# Side-chain chemistry at a nanobody–antitoxin interface

The target is the antitoxin Xre-like helix-turn-helix domain-containing protein from Gammaproteobacteria.

Target sequence: MQALAQLDPKTVLSKALLNAGKDLGLTQAEVGAVIGRNRTRLRDGIDPASKEGELALLLIRLHRSLFALTGGQGPDMKHFMATPNHLSLGVPKEQIGSVQGLVKMVNLLDGLRGKI

Starting nanobody (VHH), numbered sequentially along the chain: QVQLQESGGGLVQAGGSLRLSCAASGYIDAITMMAWYRQAPGKEREFVAAIDYVGITHYADSVKGRFTISRDNAKNTVYLQMNSLKPEDTAVYYCAAFQIVGLTLLDYWGQGTQVTVSS

Computed backbone of the complex, before any changes:
């Protein structure tokens, strides 16, 4: 019995989350902390409608906006996340550890892209 | 709303090749991933290949090395190049798109295109 051969929306979401975390320079423990899931379960499917799923979608949106702003340059994305930022008033990597910080970061990056 | 239109299906001999296309239209911003699925008669729909917004591809083991997914961003179109086709590849092939809107993951599906591989 193996669900890995069947790729569904829950599996799509978990793969996108793990890729986003890697590009942003987050450990799997840090990704887990952002969405409220243990790192050992990050490859399990994530229900997009769940609390964990909504937080995963926010982190993926963050990655998408930063990817656009940096032209997809991984080192630039990691640098942004680890460096104190005067627009966000803190270190983005630390700020996304709370729901309020994650939402504010997504809104900031979307605004810098001209989406707002 | 995203609309998907598949094309390129048909009848082909085993060992042959076929290229499927999936054109996306409507509000296509924030599409996270586009994928191909297939369903043979009496079987469950199964994953074939996917490509995400950064260009990372994924393949089912049964098609690895034979099928290639690609994207033309200018045309908002995803392709599935199918080489070395086998009778077991016979199915209706569906295009899917996954889009984040707010805090919701939405999925959209095409109507499907028939691929038949004769031995």
């Amino acid at each position: 019995m193996q669900a890995l051969a069947q790729l569904d929306p829950k599996t799509v979401l978990s793969k996108a989350l793990l890729n986003a975390g890697k590009d942003l320079g987050l450990t799997q423990a840090e990704v887990g902390a952002v969405i409220g899931r243990n790192r050992t379960r990050l490859r399990d499917g994530i229900d997009p409608a769940s609390k964990e799923g909504e937080l995963a979608l926010l982190l993926i949106r963050l990655h998408r906006s930063l990817f656009a702003l940096t032209g997809g340059q991984g080192p630039d994305m990691k640098h942004f996340m680890a460096t104190p930022n005067h627009l966000s008033l803190g270190v983005p990597k630390e700020q996304i550890g709370s729901v309020q910080g994650l939402v504010k970061m997504v809104n900031l990056l979307d605004g810098l892209r001209g989406k707002i | 709303q995203v609309q998907l239109q598949e094309s390129g299906g048909g009848l082909v001999q085993a060992g042959g090749s076929l290229r499927l296309s999936c054109a996306a239209s409507g509000y296509i911003d924030a599409i996270t991933m586009m994928a191909w699925y297939r369903q043979a008669p009496g079987k469950e729909r199964e994953f074939v290949a996917a490509i995400d917004y950064v260009g990372i591809t994924h393949y089912a083991d049964s098609v690895k090395g034979r099928f290639t997914i690609s994207r033309d961003n200018a045309k908002n179109t995803v392709y599935l190049q199918m080489n070395s086709l086998k009778p077991e590849d016979t199915a209706v092939y569906y295009c899917a798109a996954f889009q984040i809107v707010g805090l919701t993951l939405l999925d959209y599906w095409g109507q499907g295109t028939q691929v038949t591989v004769s031995s």

All structures and binding effects described here are computational predictions, not experimental measurements.

## CDR2 and CDR1 near target H63 and R64

The first design makes the substitution Y53D in CDR2 of the starting nanobody, our initial incumbent. Y53 hydrogen-bonds to target H63 and lies against both H63 and R64. Carrying Y53D, the binder is predicted to form a weaker interaction with the target than the incumbent does. The variant has no reliably modelled pose, but aspartate probably lacks the reach and surface of the aromatic ring, even though its charge could suit an arginine.

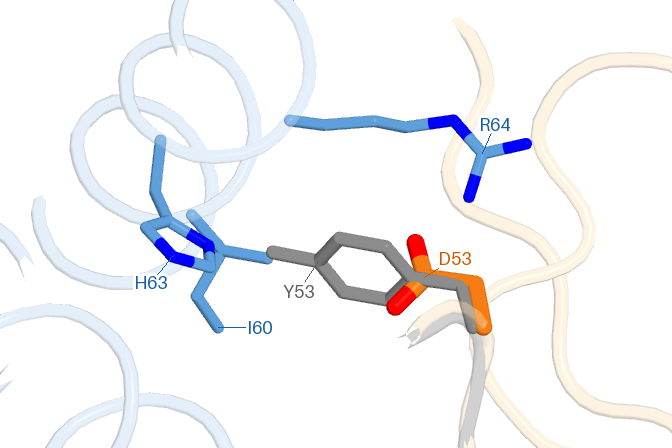
Y53D overlaid on the incumbent's pose, with the old side chain in gray, the new one in orange, and target I60, H63 and R64 in blue. Dashes in these pictures mark polar contacts in a single prediction; the discussion ignores those that don't recur across predictions.

In CDR1, A30G removes the methyl group from a residue that only grazes target R64. The variant's predicted affinity appears higher than the incumbent's, so A30G is carried forward. G30 grazes the same arginine, and the contacts do not explain the gain. Glycine may let the loop adopt a more comfortable backbone conformation.

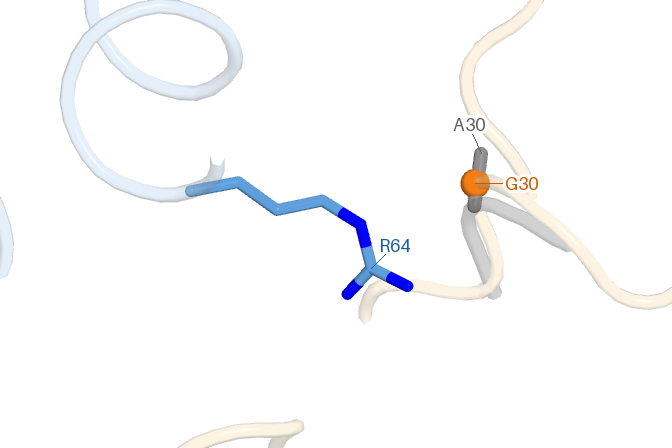
A30G beside target R64.

## CDR3 against the target's helices

F98P places proline in CDR3, where the incumbent's phenylalanine lightly touches target P9. The variant's affinity is estimated to be far lower than the incumbent's. No dependable pose emerges. Proline removes the aromatic ring, restricts the backbone and lacks an amide hydrogen, so it may distort the base of the loop.

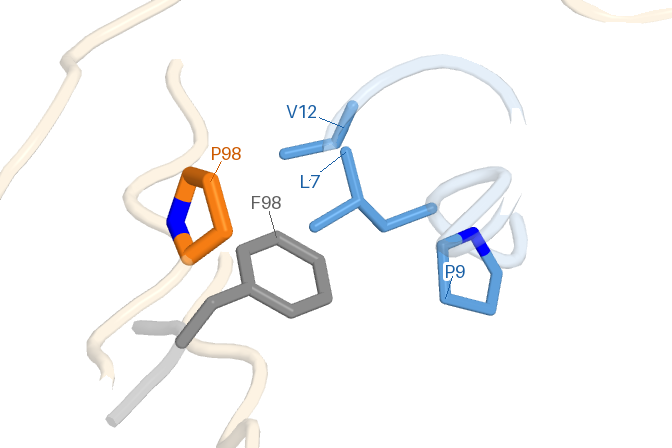
F98P with target L7, P9 and V12.

I100T alters a binder residue that nestles against target L57, I60 and R61. With this substitution, the binder forms a modelled interaction far weaker than the incumbent's, and it cannot be placed on the target with confidence. Threonine keeps isoleucine's branch at the beta carbon but is smaller and polar. Burying its hydroxyl in a largely nonpolar site is likely to be costly.

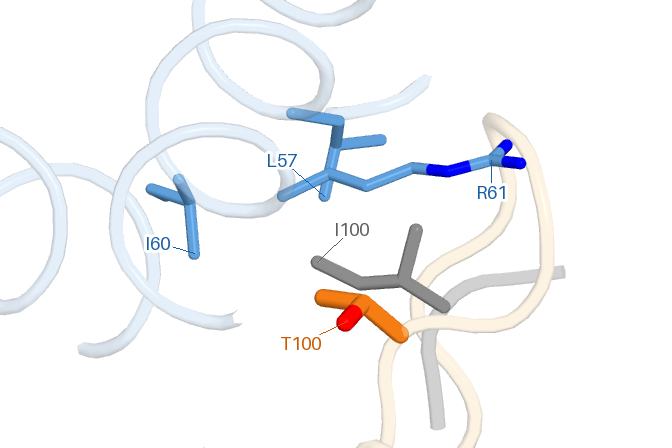
I100T among target L57, I60 and R61.

Farther along CDR3, L105M replaces a leucine resting on target P48. The variant's computed affinity seems about the same as the incumbent's, and leucine stays. Methionine keeps that contact and also reaches target V12, L13 and L57. The cost of ordering its flexible chain may offset the extra packing, so touching more of the target need not improve a design.

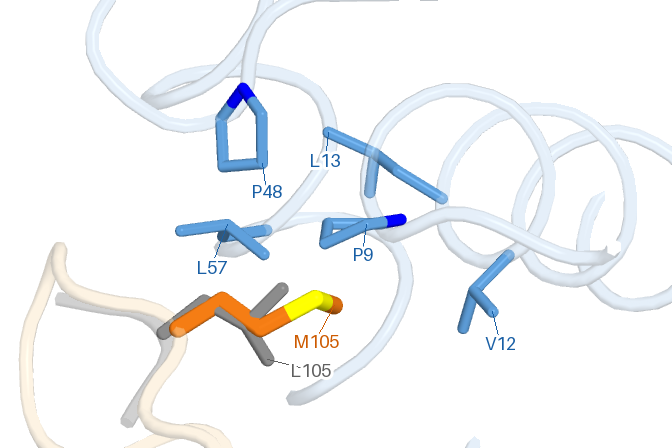
L105M with target P9, V12, L13, P48 and L57.

I100F puts an aromatic ring in place of the isoleucine seated against target L57, I60 and R61. This variant's affinity is estimated to be far below the incumbent's, and its pose is uncertain. Phenylalanine is amply hydrophobic, so the likely difficulty is fitting a large, rigid ring into the space that isoleucine occupies.

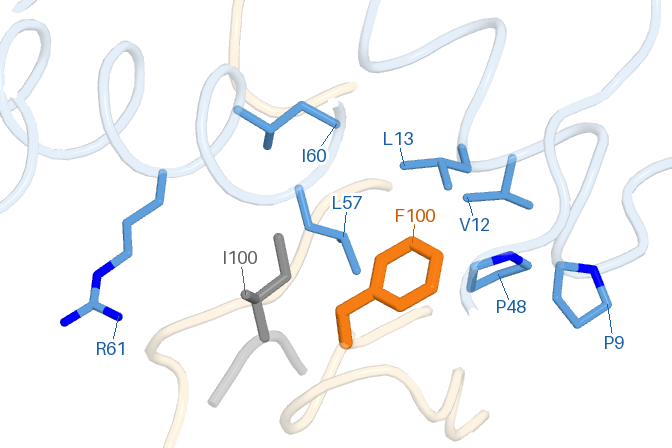
I100F with target P9, V12, L13, P48, L57, I60 and R61.

## CDR2 and CDR1 across the helical face

V54T exchanges a methyl group for a hydroxyl where CDR2 leans on target F67. Carrying V54T, the binder is predicted to interact more strongly than the incumbent, and this design takes its place. T54 still lies against F67, while the binder's framework residue Y37 gains packing against target L7. Threonine may suit a partly exposed position, preserving valine's shape while offering a polar group to water.

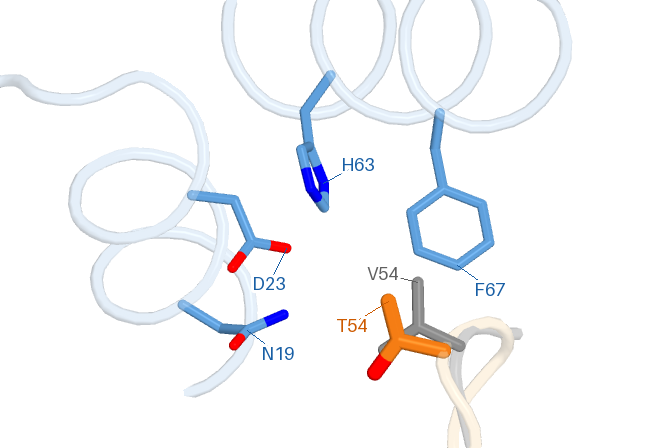
V54T near target N19, D23, H63 and F67.

T32I changes a CDR1 threonine that brushes target A16 and R64. The variant's modelled affinity appears far higher than the incumbent's, and T32I joins A30G and V54T. I32 keeps those light contacts and extends to target V12 and I60, again only lightly. The larger, nonpolar side chain plausibly fills a hydrophobic gap, and it may also support the surrounding binder loops.

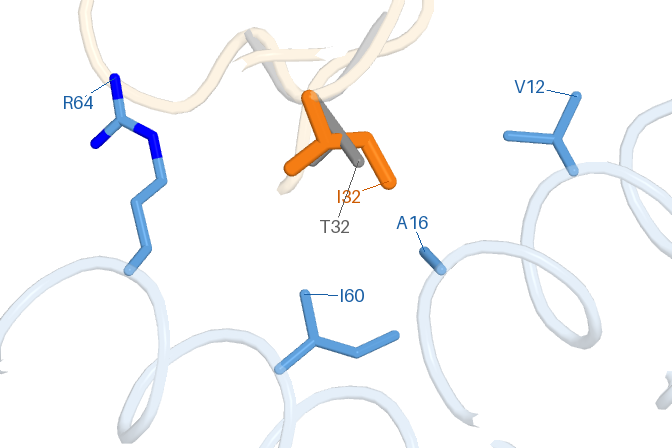
T32I among target V12, A16, I60 and R64.

Y53H replaces the CDR2 tyrosine, which now lies against target I60, H63 and R64 and hydrogen-bonds to H63. The variant's affinity is estimated to be much lower than the incumbent's. H53 retains only the packing on R64. Elsewhere, binder D29 gains a salt bridge to target R113, and the backbone of binder I31 hydrogen-bonds to target R64, without making up the loss. Together with Y53D, this suggests that the site favors tyrosine's long reach and terminal hydroxyl.

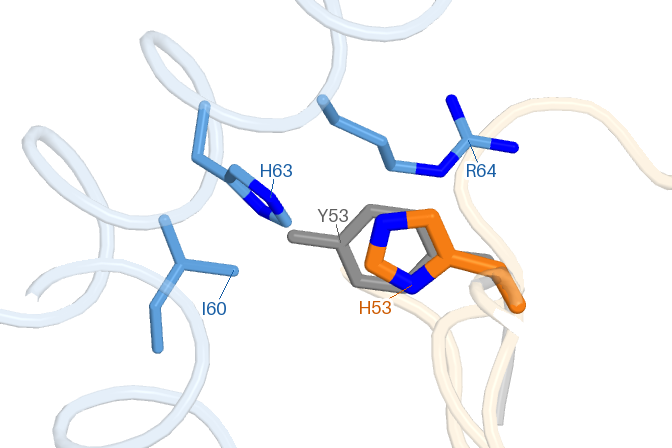
Y53H beside target I60, H63 and R64.

At the start of CDR2, A50W enlarges a residue that just reaches target L7. With A50W, the binder forms a computed interaction weaker than the incumbent's. Tryptophan does settle against L7, but binder F98 loses its packing on target P9. The added bulk probably makes one contact at the expense of the fit nearby.

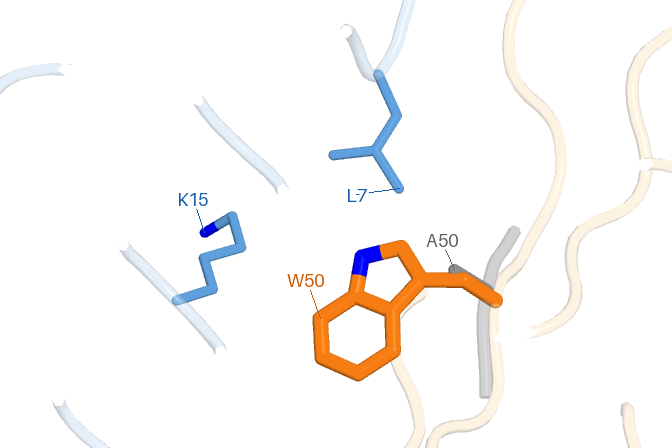
A50W with target L7 and K15.

## CDR3 and CDR1 around target I60 and R64

I100L swaps the isoleucine touching target L57, I60 and R61 for its isomer. The variant's predicted affinity seems far lower than the incumbent's. Leucine keeps L57 and R61 but loses I60. The effect spreads along CDR3: G102 loses its backbone hydrogen bond to target R61, L103 its contact with target E54, and L105 its contact with target P9. Given the threonine and phenylalanine results, isoleucine's exact shape probably helps seat the whole loop.

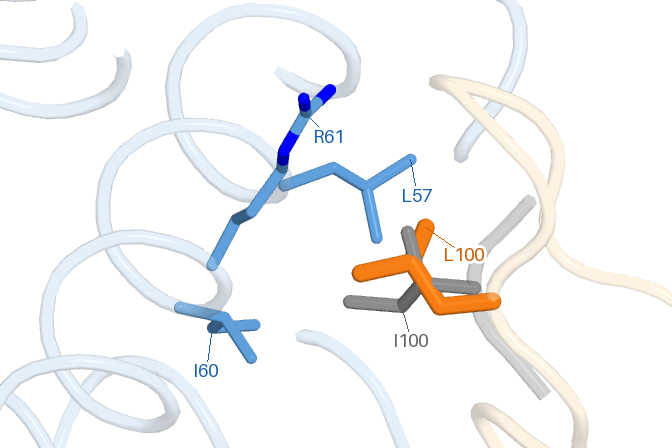
I100L among target L57, I60 and R61.

I32V shortens the CDR1 side chain that lightly contacts target V12, A16, I60 and R64. The variant's affinity is estimated to fall far below the incumbent's. Valine still brushes I60 and R64 but no longer reaches V12 or A16. Valine and threonine are similar in size, and both fare much worse than isoleucine, which suggests that being nonpolar is not enough here without the extra length.

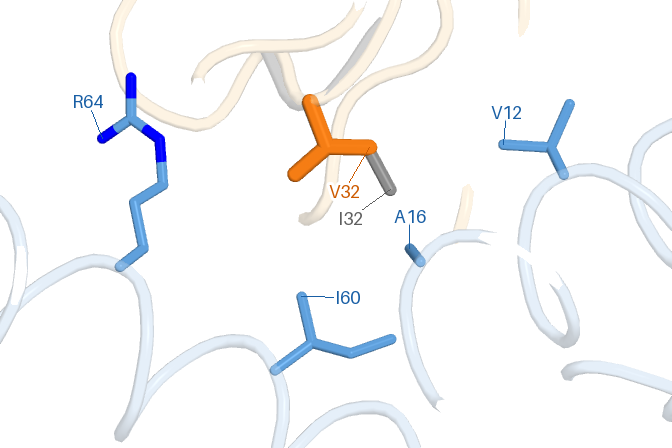
I32V with target V12, A16, I60 and R64.

G30A restores the starting alanine where the binder's glycine skims target R64. Carrying G30A, the binder is expected to interact more weakly than the incumbent, so glycine stays. Alanine makes the same glancing contact, and binder H58 gains packing on target K15. The contacts again leave the result unexplained, but glycine is preferred in both sequence backgrounds, consistent with an effect on the backbone.

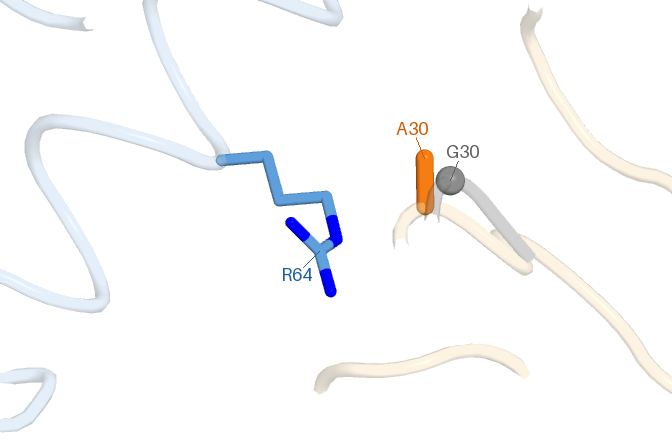
G30A beside target R64.

## CDR2 beside target K15 and N19

H58W introduces a larger ring where the binder's histidine makes only slight contact with target K15. The variant's computed affinity appears about equal to the incumbent's, and the substitution is not kept. W58 lies more fully against the lysine. That contact may be too exposed, or the lysine too mobile, to give a net benefit.

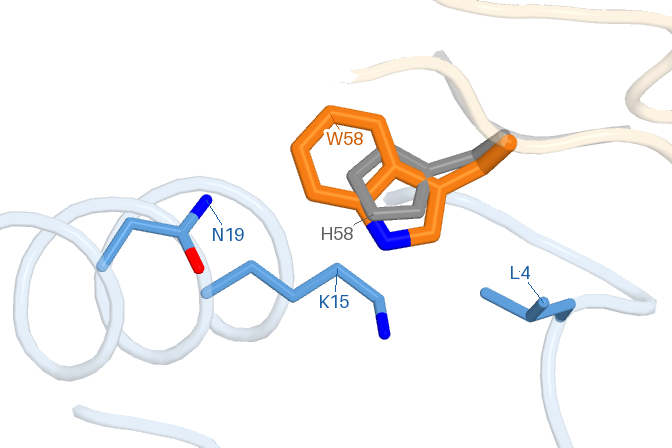
H58W with target L4, K15 and N19.

D52K reverses the charge of a CDR2 residue that grazes target N19. The variant's affinity is estimated to be far lower than the incumbent's. Lysine also grazes N19, while binder F98 loses its packing against target P9. The local contacts explain little. A positive charge may be unwelcome on a target face that bears K15 and R64, or aspartate may help hold CDR2 in shape.

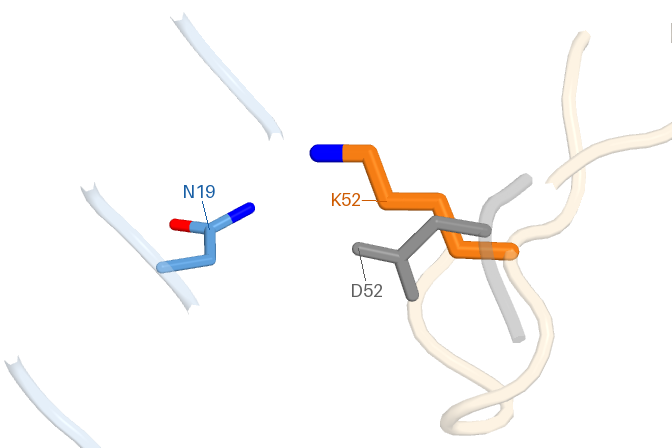
D52K beside target N19.

D52M replaces the same aspartate, in light contact with target N19, with an uncharged side chain. With D52M, the binder forms a predicted interaction weaker than the incumbent's. M52 rests on target A16, binder D29 gains a salt bridge to target R113, and binder H58 gains packing on target K15. Both replacements are long and flexible, so the short aspartate may have a structural role, with lysine's charge adding a further penalty.

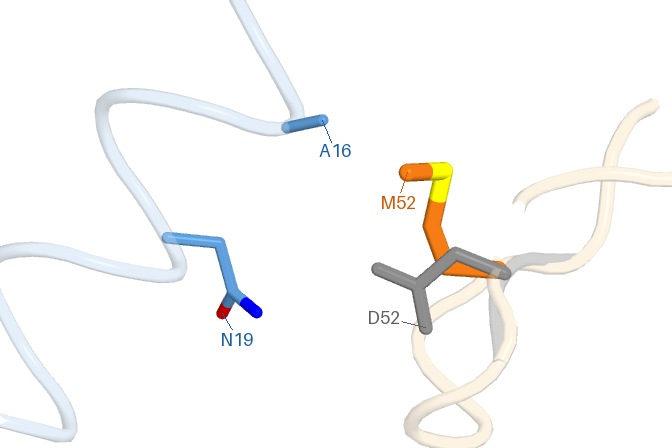
D52M with target A16 and N19.

## CDR3 and CDR2 along the target's N-terminal segment

F98Q puts a polar amide in place of the CDR3 ring that now sits against target P9 and V12. The variant's modelled affinity seems far lower than the incumbent's. Q98 contacts target L7 instead. Binder M33 loses target V12, binder L105 loses target P9, and binder Y37 loses its hydrogen bond to the backbone of target L7. New contacts from binder D29, I31 and L105 to target R113, R64 and L57, respectively, do not compensate. As proline also fares poorly, the phenyl ring probably organizes this nonpolar patch.

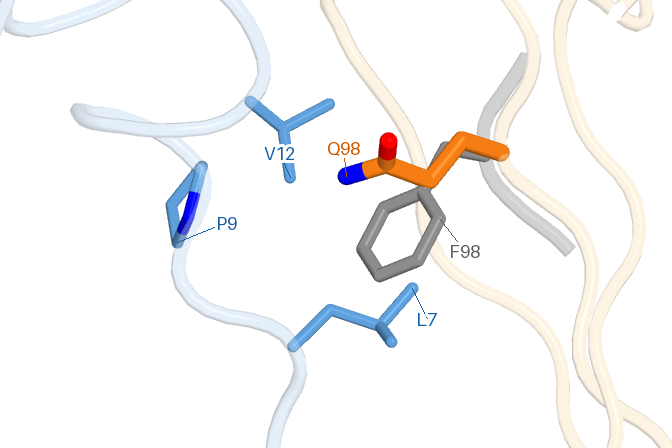
F98Q with target L7, P9 and V12.

D107L changes an aspartate near the end of CDR3 that has no persistent contact with the target. The variant's affinity is estimated to be higher than the incumbent's, and it becomes the new incumbent. L107 just reaches target P9. So slight a contact is unlikely to be the whole explanation, and removing a charge beside a nonpolar patch may also help.

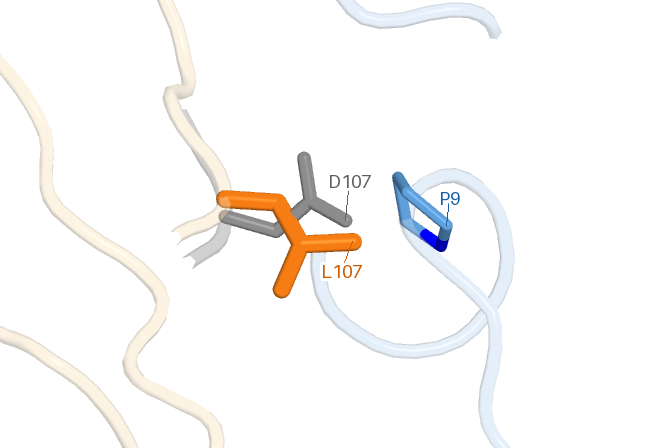
D107L beside target P9.

H58W is now made in the design carrying D107L, where the histidine rests against target L4. Carrying H58W, the binder forms a predicted interaction that roughly matches the incumbent's, so histidine stays. Tryptophan lies against target Q2, L4 and K15 and hydrogen-bonds to Q2. Chain ends are often mobile, and the cost of holding this one still may cancel the value of the added contacts.

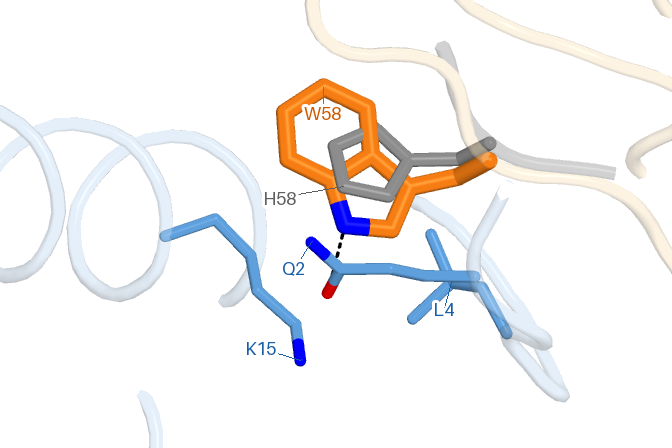
H58W with target Q2, L4 and K15.

## The interface as a whole

The best design of the series carries A30G, T32I, V54T and D107L. It ranks far above the starting nanobody in predicted binding, and its interface is modelled with confidence.

Final sequence: QVQLQESGGGLVQAGGSLRLSCAASGYIDGIIMMAWYRQAPGKEREFVAAIDYTGITHYADSVKGRFTISRDNAKNTVYLQMNSLKPEDTAVYYCAAFQIVGLTLLLYWGQGTQVTVSS

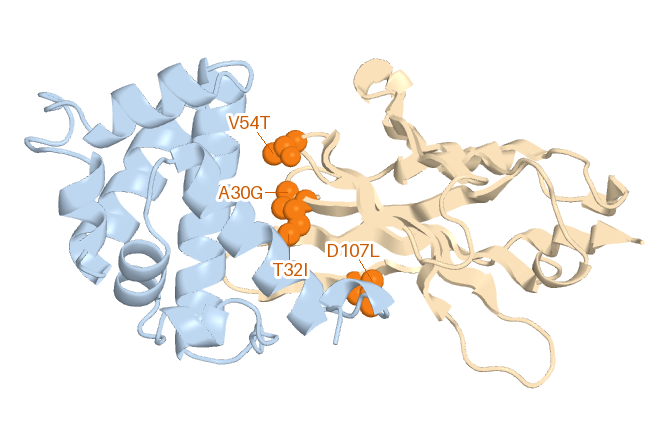
The final complex, with the target in pale blue, the binder in pale orange, and side chains that differ from the start as orange spheres.

The predictions favor closely fitted nonpolar side chains at the center of the interface. Binder position 100 calls for isoleucine against target L57, I60 and R61, and position 98 for phenylalanine against target P9 and V12. Isoleucine at binder position 32 gives the largest predicted gain, apparently by reaching toward target V12 and A16 as well as I60. At binder position 53, tyrosine supplies both packing and a hydrogen bond to target H63.

Around these residues, the predictions favor a binder with glycine at 30, a small alanine at 50, aspartate at 52, threonine at 54 and leucine at 107. Position 58 accepts histidine or tryptophan, and position 105 leucine or methionine. In the final model, binder D29 also forms salt bridges with target R64 and K115, and the framework residues Y37 and F47 engage target L7, although no substitution tests their importance.

The changes to avoid, on these predictions, are reshaping binder I100, shortening I32, replacing the rings of Y53 or F98, crowding position 50, and placing a long side chain, especially a positive one, at 52. A close fit at the central positions counts for more than added contacts at the rim.